User: What is the target, and where does the binder sit?

Target: MVKQYDILKKEVAFQGYFRINRYHLKFELYEGGWSKPIVREVFERGVAAAVLLYDPERDQVVLIEQFRVGALGDQRSPWLLEIVAGIIEEGETPADVAKRETLEEAGLPVKKLMPITKYWVSPGGCTETVDLFCAIVDASDAGGVHGLDDEAEDINVVPMAAEEAFKKVRCGEICNAPTIIALQWLELNKELVTL

Starting nanobody: QVQLVESGGGMVQPGGSLRLSCAASGFTFSDYFMSWVRRAPGKGPEWVSVINGDGKLASYADSVEGRFTISRDNAKNTLYLQMNSLKPEDTALYYCARSSRHHNEPYDYWGQGTQVTVSS

Computed backbone of the complex, before any changes:
């Protein structure tokens, strides 16, 4: 039997660049009946696509590195090793965003695109989902600094051996969710990824 | 002052071809990725294609791949879109846009748009 919920009221708690809504709701309990009315603050985020770039001929991944204000509280560097990602705008498909962002952020065209999964980033308080892909690329000339907006965006393109990237996940040096998930997926499925 | 001015739109029958142009000024054109974005009636913007600064690499939306070709002439500060095998669903206002590296904004400057209408 499908459990029900009821949204009693939804109001804006904060509106700047980001939006936080306050949901007043109740939901069915596992043993029957309804919860009391509760209030939850929810960070409204869009939908993103993220893309692991893999060169099977060289057994290399192509990561990016950039400054992340959200990582300032970590004693490690706020320059994170990540995979390519971008926001999916109205009228775009996740696959189109994956292809566009790979060229813009890493300077590489996608040869083949494979879906990995779709997931909720932090559903206890955030609406964001990510469509995660693996893309086949030619990494032979990958690297260098991208982003010519010298005051705001600076992206370093970092090719590395796939096994080195897997070790960085295991030791905690790579510590952002989409990059961890994509690299673990590749490690488990490398035999299925062909030229 | 950054300016992007599109031209080359018009009416064409299904299966026909058009070539759009975008004249750029007010910035170092070859330093920037450039994009075509379209807006069909009653719909939001749809990314069409992007080309890197030297014009050697491009990517396309699935809906246009194989039919559209983006190119640029950096000596003339001009961006192009060759559209072949046009379909009624390609009917839209086509914008030239300068790609931004800012995560929150994919484009920092837009043209006025040029109308493409594909109708029998």
């Amino acid at each position: 039997m499908v459990k029900q919920y009821d949204i009693l009221k939804k109001e804006v708690a904060f509106q700047g660049y980001f939006r936080i809504n306050r949901y007043h709701l109740k939901f069915e309990l596992y043993e029957g009946g309804w919860s009391k009315p509760i209030v939850r603050e929810v960070f409204e985020r869009g939908v993103a696509a993220a893309v692991l770039l893999y060169d099977p001929e060289r057994d290399q991944v192509v990561l990016i590195e950039q400054f992340r204000v959200g990582a300032l509280g970590d004693q490690r560097s706020p320059w994170l090793l990540e995979i390519v990602a971008g926001i999916i705008e109205e009228g775009e498909t996740p696959a189109d965003v994956a292809k566009r962002e790979t060229l813009e952020e890493a300077g590489l065209p996608v040869k083949k695109l494979m879906p990995i999964t779709k997931y909720w980033v932090s559903p206890g308080g955030c609406t964001e989902t990510v469509d995660l892909f693996c893309a086949i690329v030619d990494a032979s000339d990958a690297g260098g600094v991208h982003g010519l907006d010298d005051e705001a965006e600076d992206i370093n393109v970092v090719p590395m051996a796939a096994e080195e990237a897997f070790k960085k996940v295991r030791c905690g040096e790579i510590c952002n969710a989409p990059t961890i998930i994509a690299l673990q997926w590749l490690e488990l499925n490398k035999e299925l990824v062909t030229l | 002052q950054v300016q992007l001015v599109e031209s080359g739109g018009g009416m064409v029958q299904p299966g026909g071809s058009l070539r759009l142009s975008c004249a750029a000024s007010g910035f170092t054109f070859s330093d920037y990725f450039m994009s075509w974005v379209r807006r069909a009636p009653g719909k939001g913007p749809e990314w069409v294609s992007v080309i890197n600064g030297d014009g050697k690499l491009a990517s396309y939306a699935d809906s246009v791949e194989g039919r559209f070709t983006i190119s640029r002439d950096n000596a003339k500060n001009t961006l192009y879109l060759q559209m072949n095998s046009l379909k009624p669903e390609d009917t839209a206002l086509y914008y030239c846009a300068r790609s931004s590296r800012h995560h929150n904004e994919p484009y920092d400057y837009w043209g006025q748009g040029t109308q493409v209408t594909v109708s029998s």

Reply: The target is an ADP-ribose pyrophosphatase from Pseudomonadota. Its site includes helical residues D96, K99, R100, L103 and E104, flanked by largely acidic loops. All structures and outcomes here are computed, not measured. Numbering is sequential along each chain, not by an antibody scheme.

User: The first round is P106K in CDR3, where proline grazes target E89 and R100. True or false: binding changes very little.

Reply: False; predicted binding improves. K106 forms salt bridges with target E89 and E92, which probably outweigh repulsion from nearby R100. This becomes the parent, the best design so far.

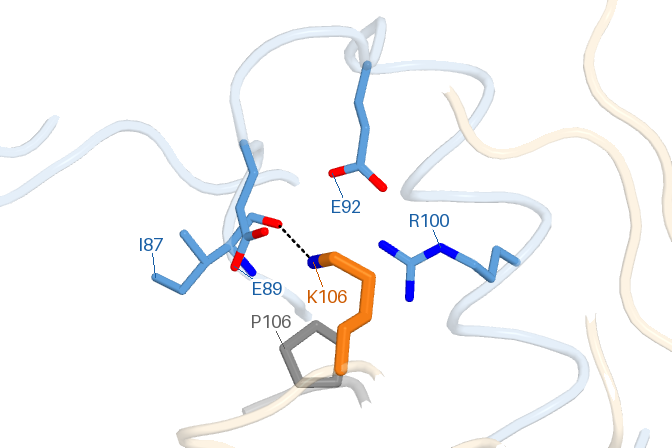
P106K near target I87, E89, E92 and R100, with the old side chain gray, the new orange and target residues blue. These views use one predicted model apiece and draw its polar contacts as dashes; only those that persist from model to model count as bonds in the text.

User: V50 in CDR2 rests against target L103 and E104. Does V50K bind more tightly than the parent?

Reply: No, predicted binding is much weaker, so valine stays. No reliable pose emerges; a long, charged side chain may not fit here, even beside a glutamate.

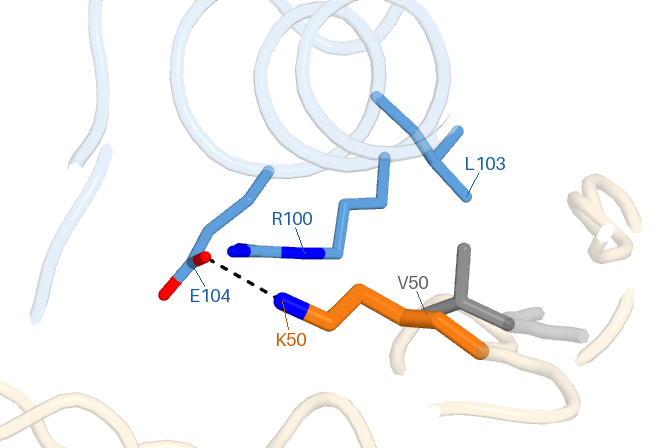
V50K beside target R100, L103 and E104.

User: F33 in CDR1 also lies against target L103 and E104. Should I expect F33V to boost binding?

Reply: No, expect a steep decline. The variant cannot be placed reliably, perhaps because valine is too short to replace the ring's packing. F33 stays.

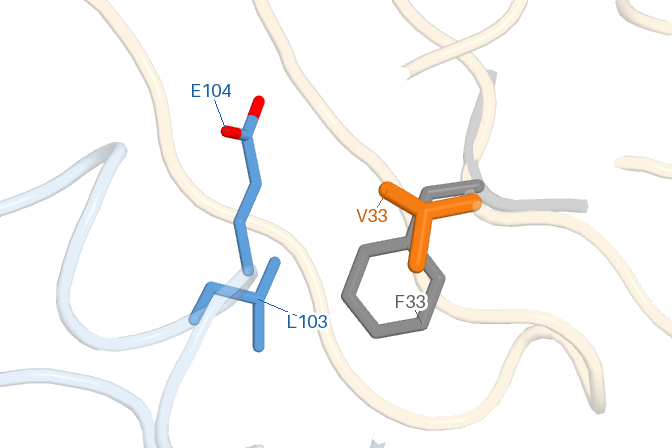
F33V beside target L103 and E104.

User: G53 in CDR2 has no lasting contact, while H103 in CDR3 makes a backbone hydrogen bond with target E153. Are G53P and H103K together likely to reinforce the interaction?

Reply: Yes, it is predicted to strengthen, and both swaps enter the parent. Neither new residue touches the target consistently, so the contacts neither explain the gain nor show which swap matters.

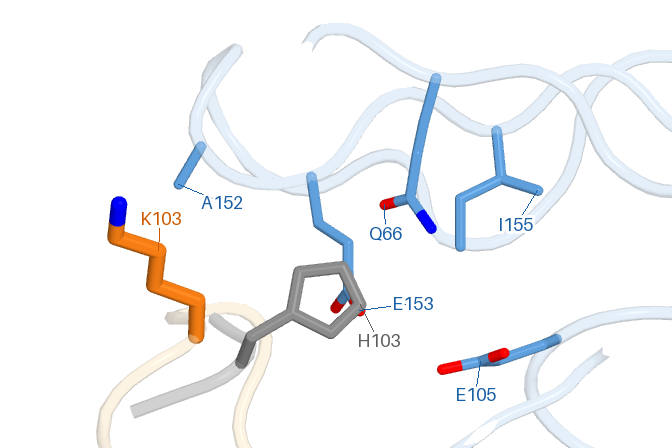
H103K near target Q66, E105 and E153.

User: R101 in CDR3 leans on target D149. Is R101S a gain or a loss?

Reply: A predicted loss, so arginine stays. Serine hydrogen-bonds to target D150, but binder K106 loses its salt bridges, suggesting that the loop shifts.

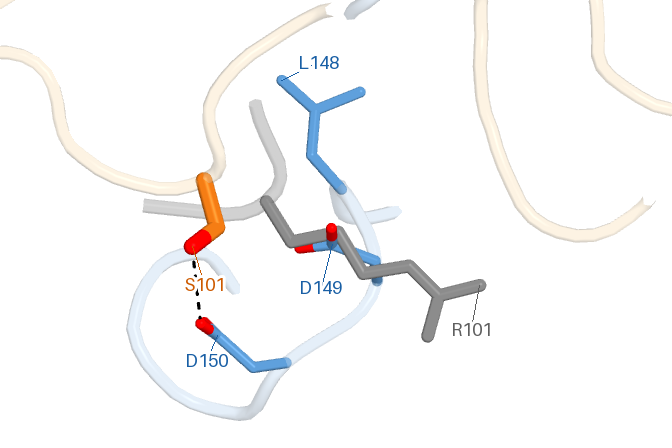
R101S beside target L148, D149 and D150.

User: Binder V50 now just brushes target R100, L103 and E104. With V50F as the only difference, would binding remain the same?

Reply: No, it is predicted to fall sharply, with no dependable pose. Light contact apparently does not mean room for a ring. V50 remains.

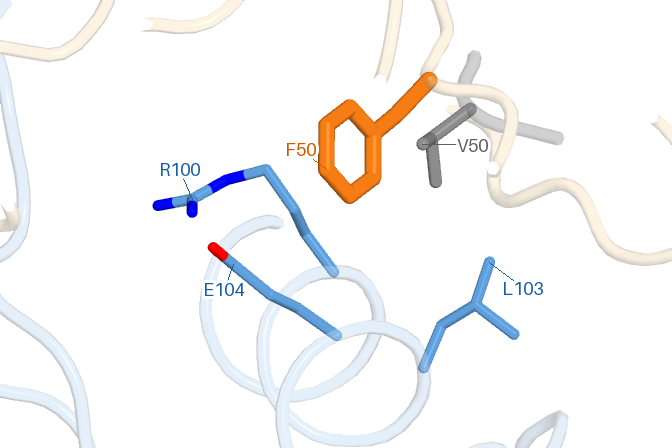
V50F beside target R100, L103 and E104.

User: L57 in CDR2 sits against target L103 and P109, and binder R101 against target D149. True or false: L57K with R101S changes binding very little.

Reply: False; modelled binding deteriorates, and the parent stands. K57 keeps the packing and hydrogen-bonds to target G107's backbone, while S101 skims target A152. R101S already fares worse alone, so L57K need not be responsible.

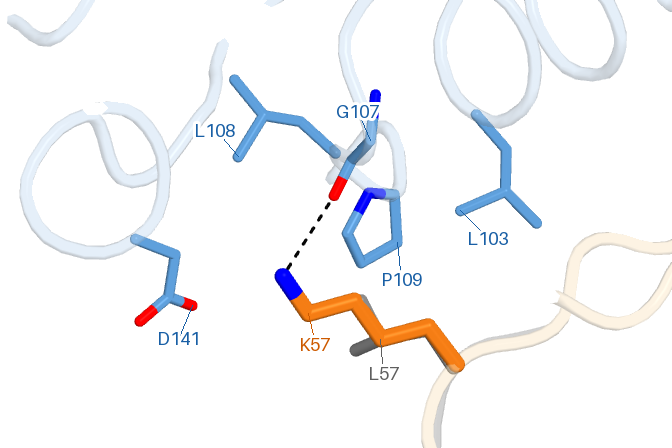
L57K near target L103, G107 and P109.

User: Binder F33 covers target L103 and E104. Does F33Y bind more tightly?

Reply: No, predicted binding is essentially unchanged, and F33 stays. Tyrosine keeps the packing and adds a hydrogen bond to target L103's backbone, so the shared ring seems to be what counts.

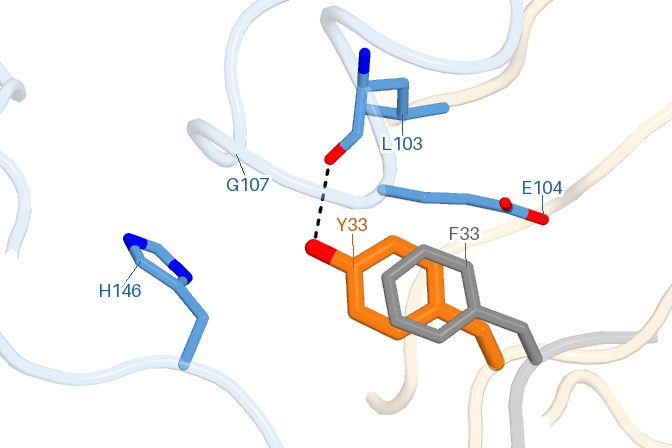
F33Y near target L103, E104 and G107.

User: S59 in CDR2 touches target L103. Should I expect a boost from S59T?

Reply: No, expect little change. Threonine also meets L103, its extra methyl apparently tolerated without benefit. The parent keeps serine.

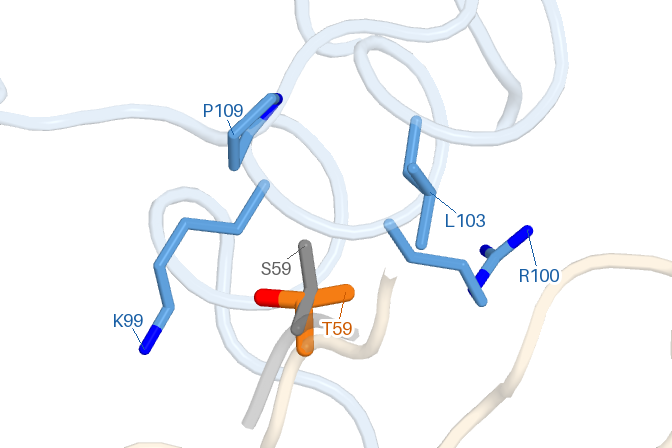
S59T near target K99, L103 and P109.

User: Binder L57 lies on target L103 and P109. Is L57Y likely to reinforce the interaction?

Reply: Yes, reinforcement is predicted, and Y57 joins the parent. It keeps that packing and hydrogen-bonds to target D141, which also gains a salt bridge from binder K56. Tyrosine plausibly suits a hydrophobic patch with an acidic edge.

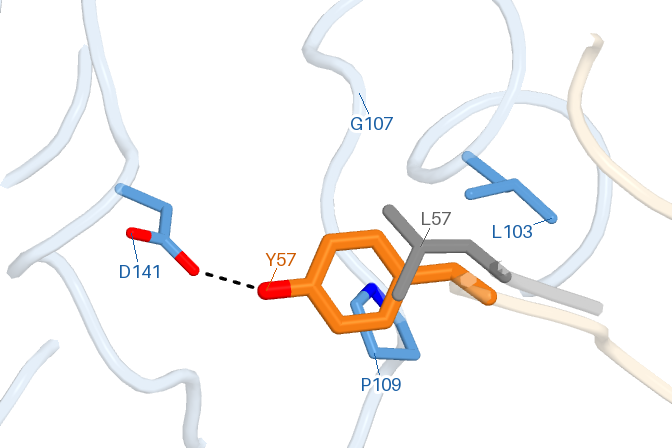
L57Y near target L103, P109 and D141.

User: This round pairs V50S with K56S. The valine grazes target R100, L103 and E104; the lysine pairs with target D141. Gain or loss?

Reply: A large predicted loss, so neither is kept. S50 retains the light contacts and binder S59 settles on target L103, but S56 has no steady partner. The lost salt bridge, added polarity at position 50, or both could be responsible.

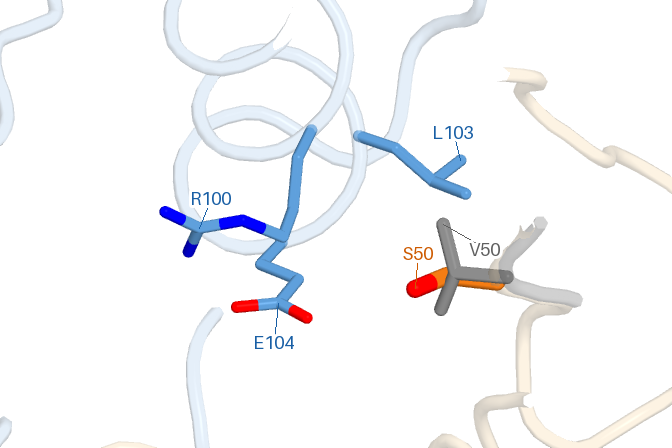
V50S beside target R100, L103 and E104.

User: Binder F33 rests on target L103 and E104, while binder S59 skims target K99, L103 and P109. Would binding stay the same with F33K and S59F?

Reply: No, computed binding drops steeply, leaving the parent unchanged. No trustworthy pose emerges; removing one ring may cost packing, and adding the other may cause crowding.

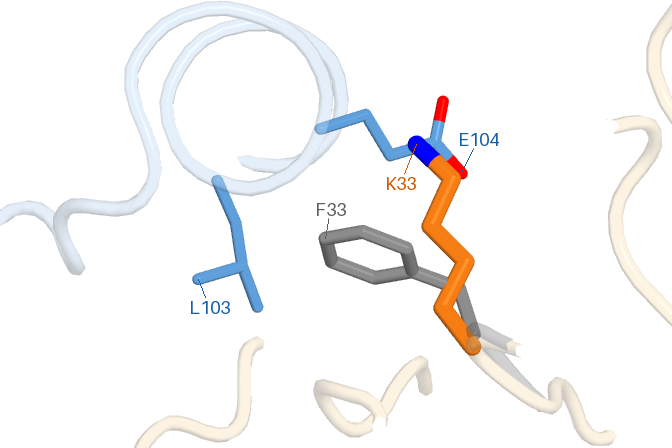
F33K laid onto the parent's pose, beside target L103 and E104.

User: Binder V50 and S59 both lightly touch the target around L103. True or false: V50M with S59E changes binding very little.

Reply: False; predicted binding deteriorates greatly, and both are dropped. M50 presses on target R100 and L103. E59 meets target K99, L103 and P109 and hydrogen-bonds to V110's backbone. Binder K56 loses its salt bridge, however, so the longer side chains may displace CDR2.

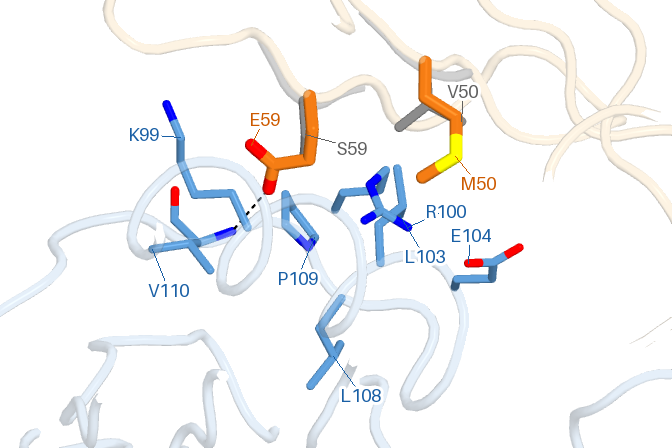
V50M and S59E near target K99, R100, L103 and V110.

User: H102 in CDR3 touches and hydrogen-bonds to target E151. Does H102D bind more tightly?

Reply: No, modelled binding is about the same, and histidine stays. Aspartate loses those contacts and sits near target E153, another negative charge. The contacts do not explain this tolerance.

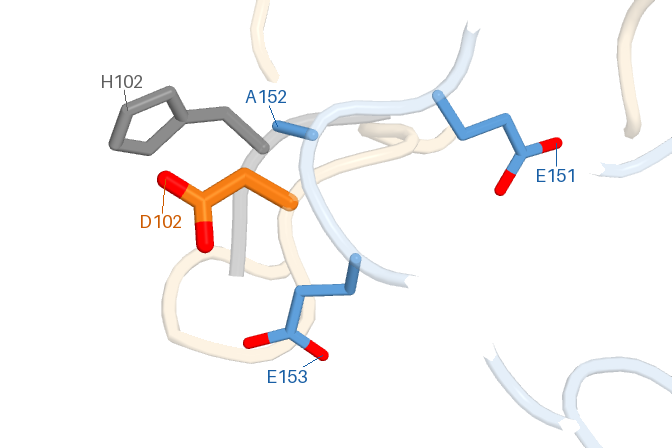
H102D beside target E151, A152 and E153.

User: Binder S59 brushes target K99, L103 and P109, and binder R101 now leans on target L148. Should I expect S59W with R101T to boost binding?

Reply: No, expect a large decline, with no reliable placement. Tryptophan may be too bulky, or losing arginine may unsettle CDR3. Neither carries forward.

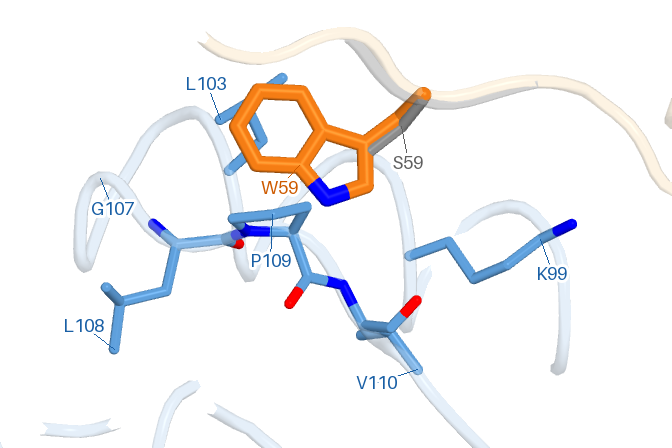
S59W laid onto the parent's pose, near target K99, L103 and P109.

User: N52 in CDR2 lacks a steady contact, and binder S59 only grazes the target. Are N52F and S59V likely to reinforce the interaction?

Reply: No, it is predicted to be badly undermined, so the parent stands. F52 lies against target L103 and G107, and V59 against target L103 and P109. The added packing leaves the loss unexplained.

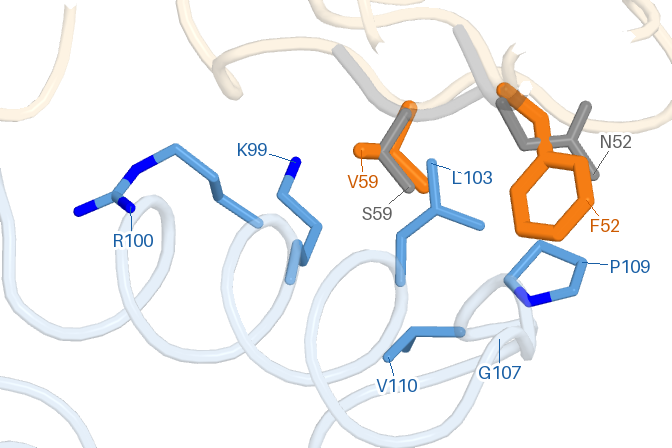
N52F and S59V near target L103, G107 and P109.

User: Binder Y57 covers target L103 and P109 and hydrogen-bonds to D141; binder R101 touches target L148. Is Y57I with R101V a gain or a loss?

Reply: A large predicted loss, and neither is kept. I57 retains the packing and V101 meets target L148, D149 and A152, but target D141 loses both the hydrogen bond and binder K56's salt bridge. That probably contributes, though losing arginine may too.

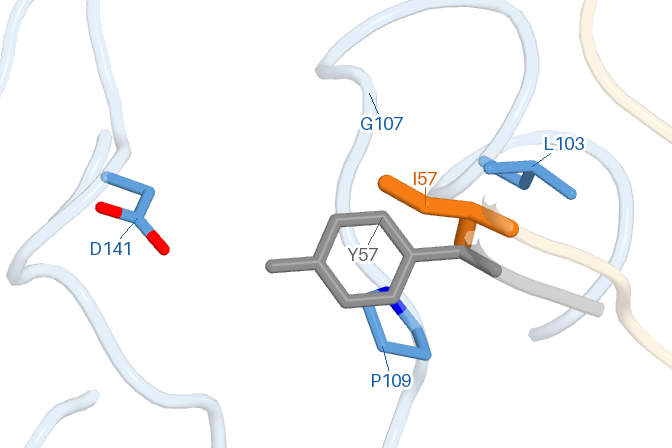
Y57I near target L103, P109 and D141.

User: Which design comes out best?

Reply: The one carrying G53P, L57Y, H103K and P106K, predicted to bind far better than the start, with a confidently modelled interface.

Final sequence: QVQLVESGGGMVQPGGSLRLSCAASGFTFSDYFMSWVRRAPGKGPEWVSVINPDGKYASYADSVEGRFTISRDNAKNTLYLQMNSLKPEDTALYYCARSSRHKNEKYDYWGQGTQVTVSS

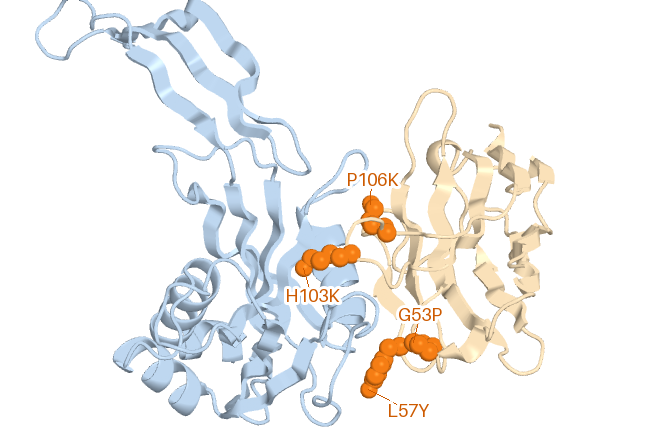
The final complex, with the target pale blue, the binder pale orange and side chains that differ from the start as orange spheres.

User: What does this target want from a binder?

Reply: The predictions favor hydrophobic packing around target L103, ringed by complementary charges. That means an aromatic ring at binder position 33, compact valine at 50, and tyrosine at 57, reaching target D141 alongside binder K56. In CDR3, they favor lysine at 106 for target E89 and E92, and keeping arginine at 101.

The framework, never varied here, also makes contact: W47 lies on target D96 and R100, while Y60's backbone and the acidic D62 and E65 engage target K99.

The predictions argue against removing the ring at 33 or putting bulk or positive charge at 50. They also favor serine or threonine at 59, though other residues there appear only in paired swaps. Extra contacts alone do not ensure better predicted binding.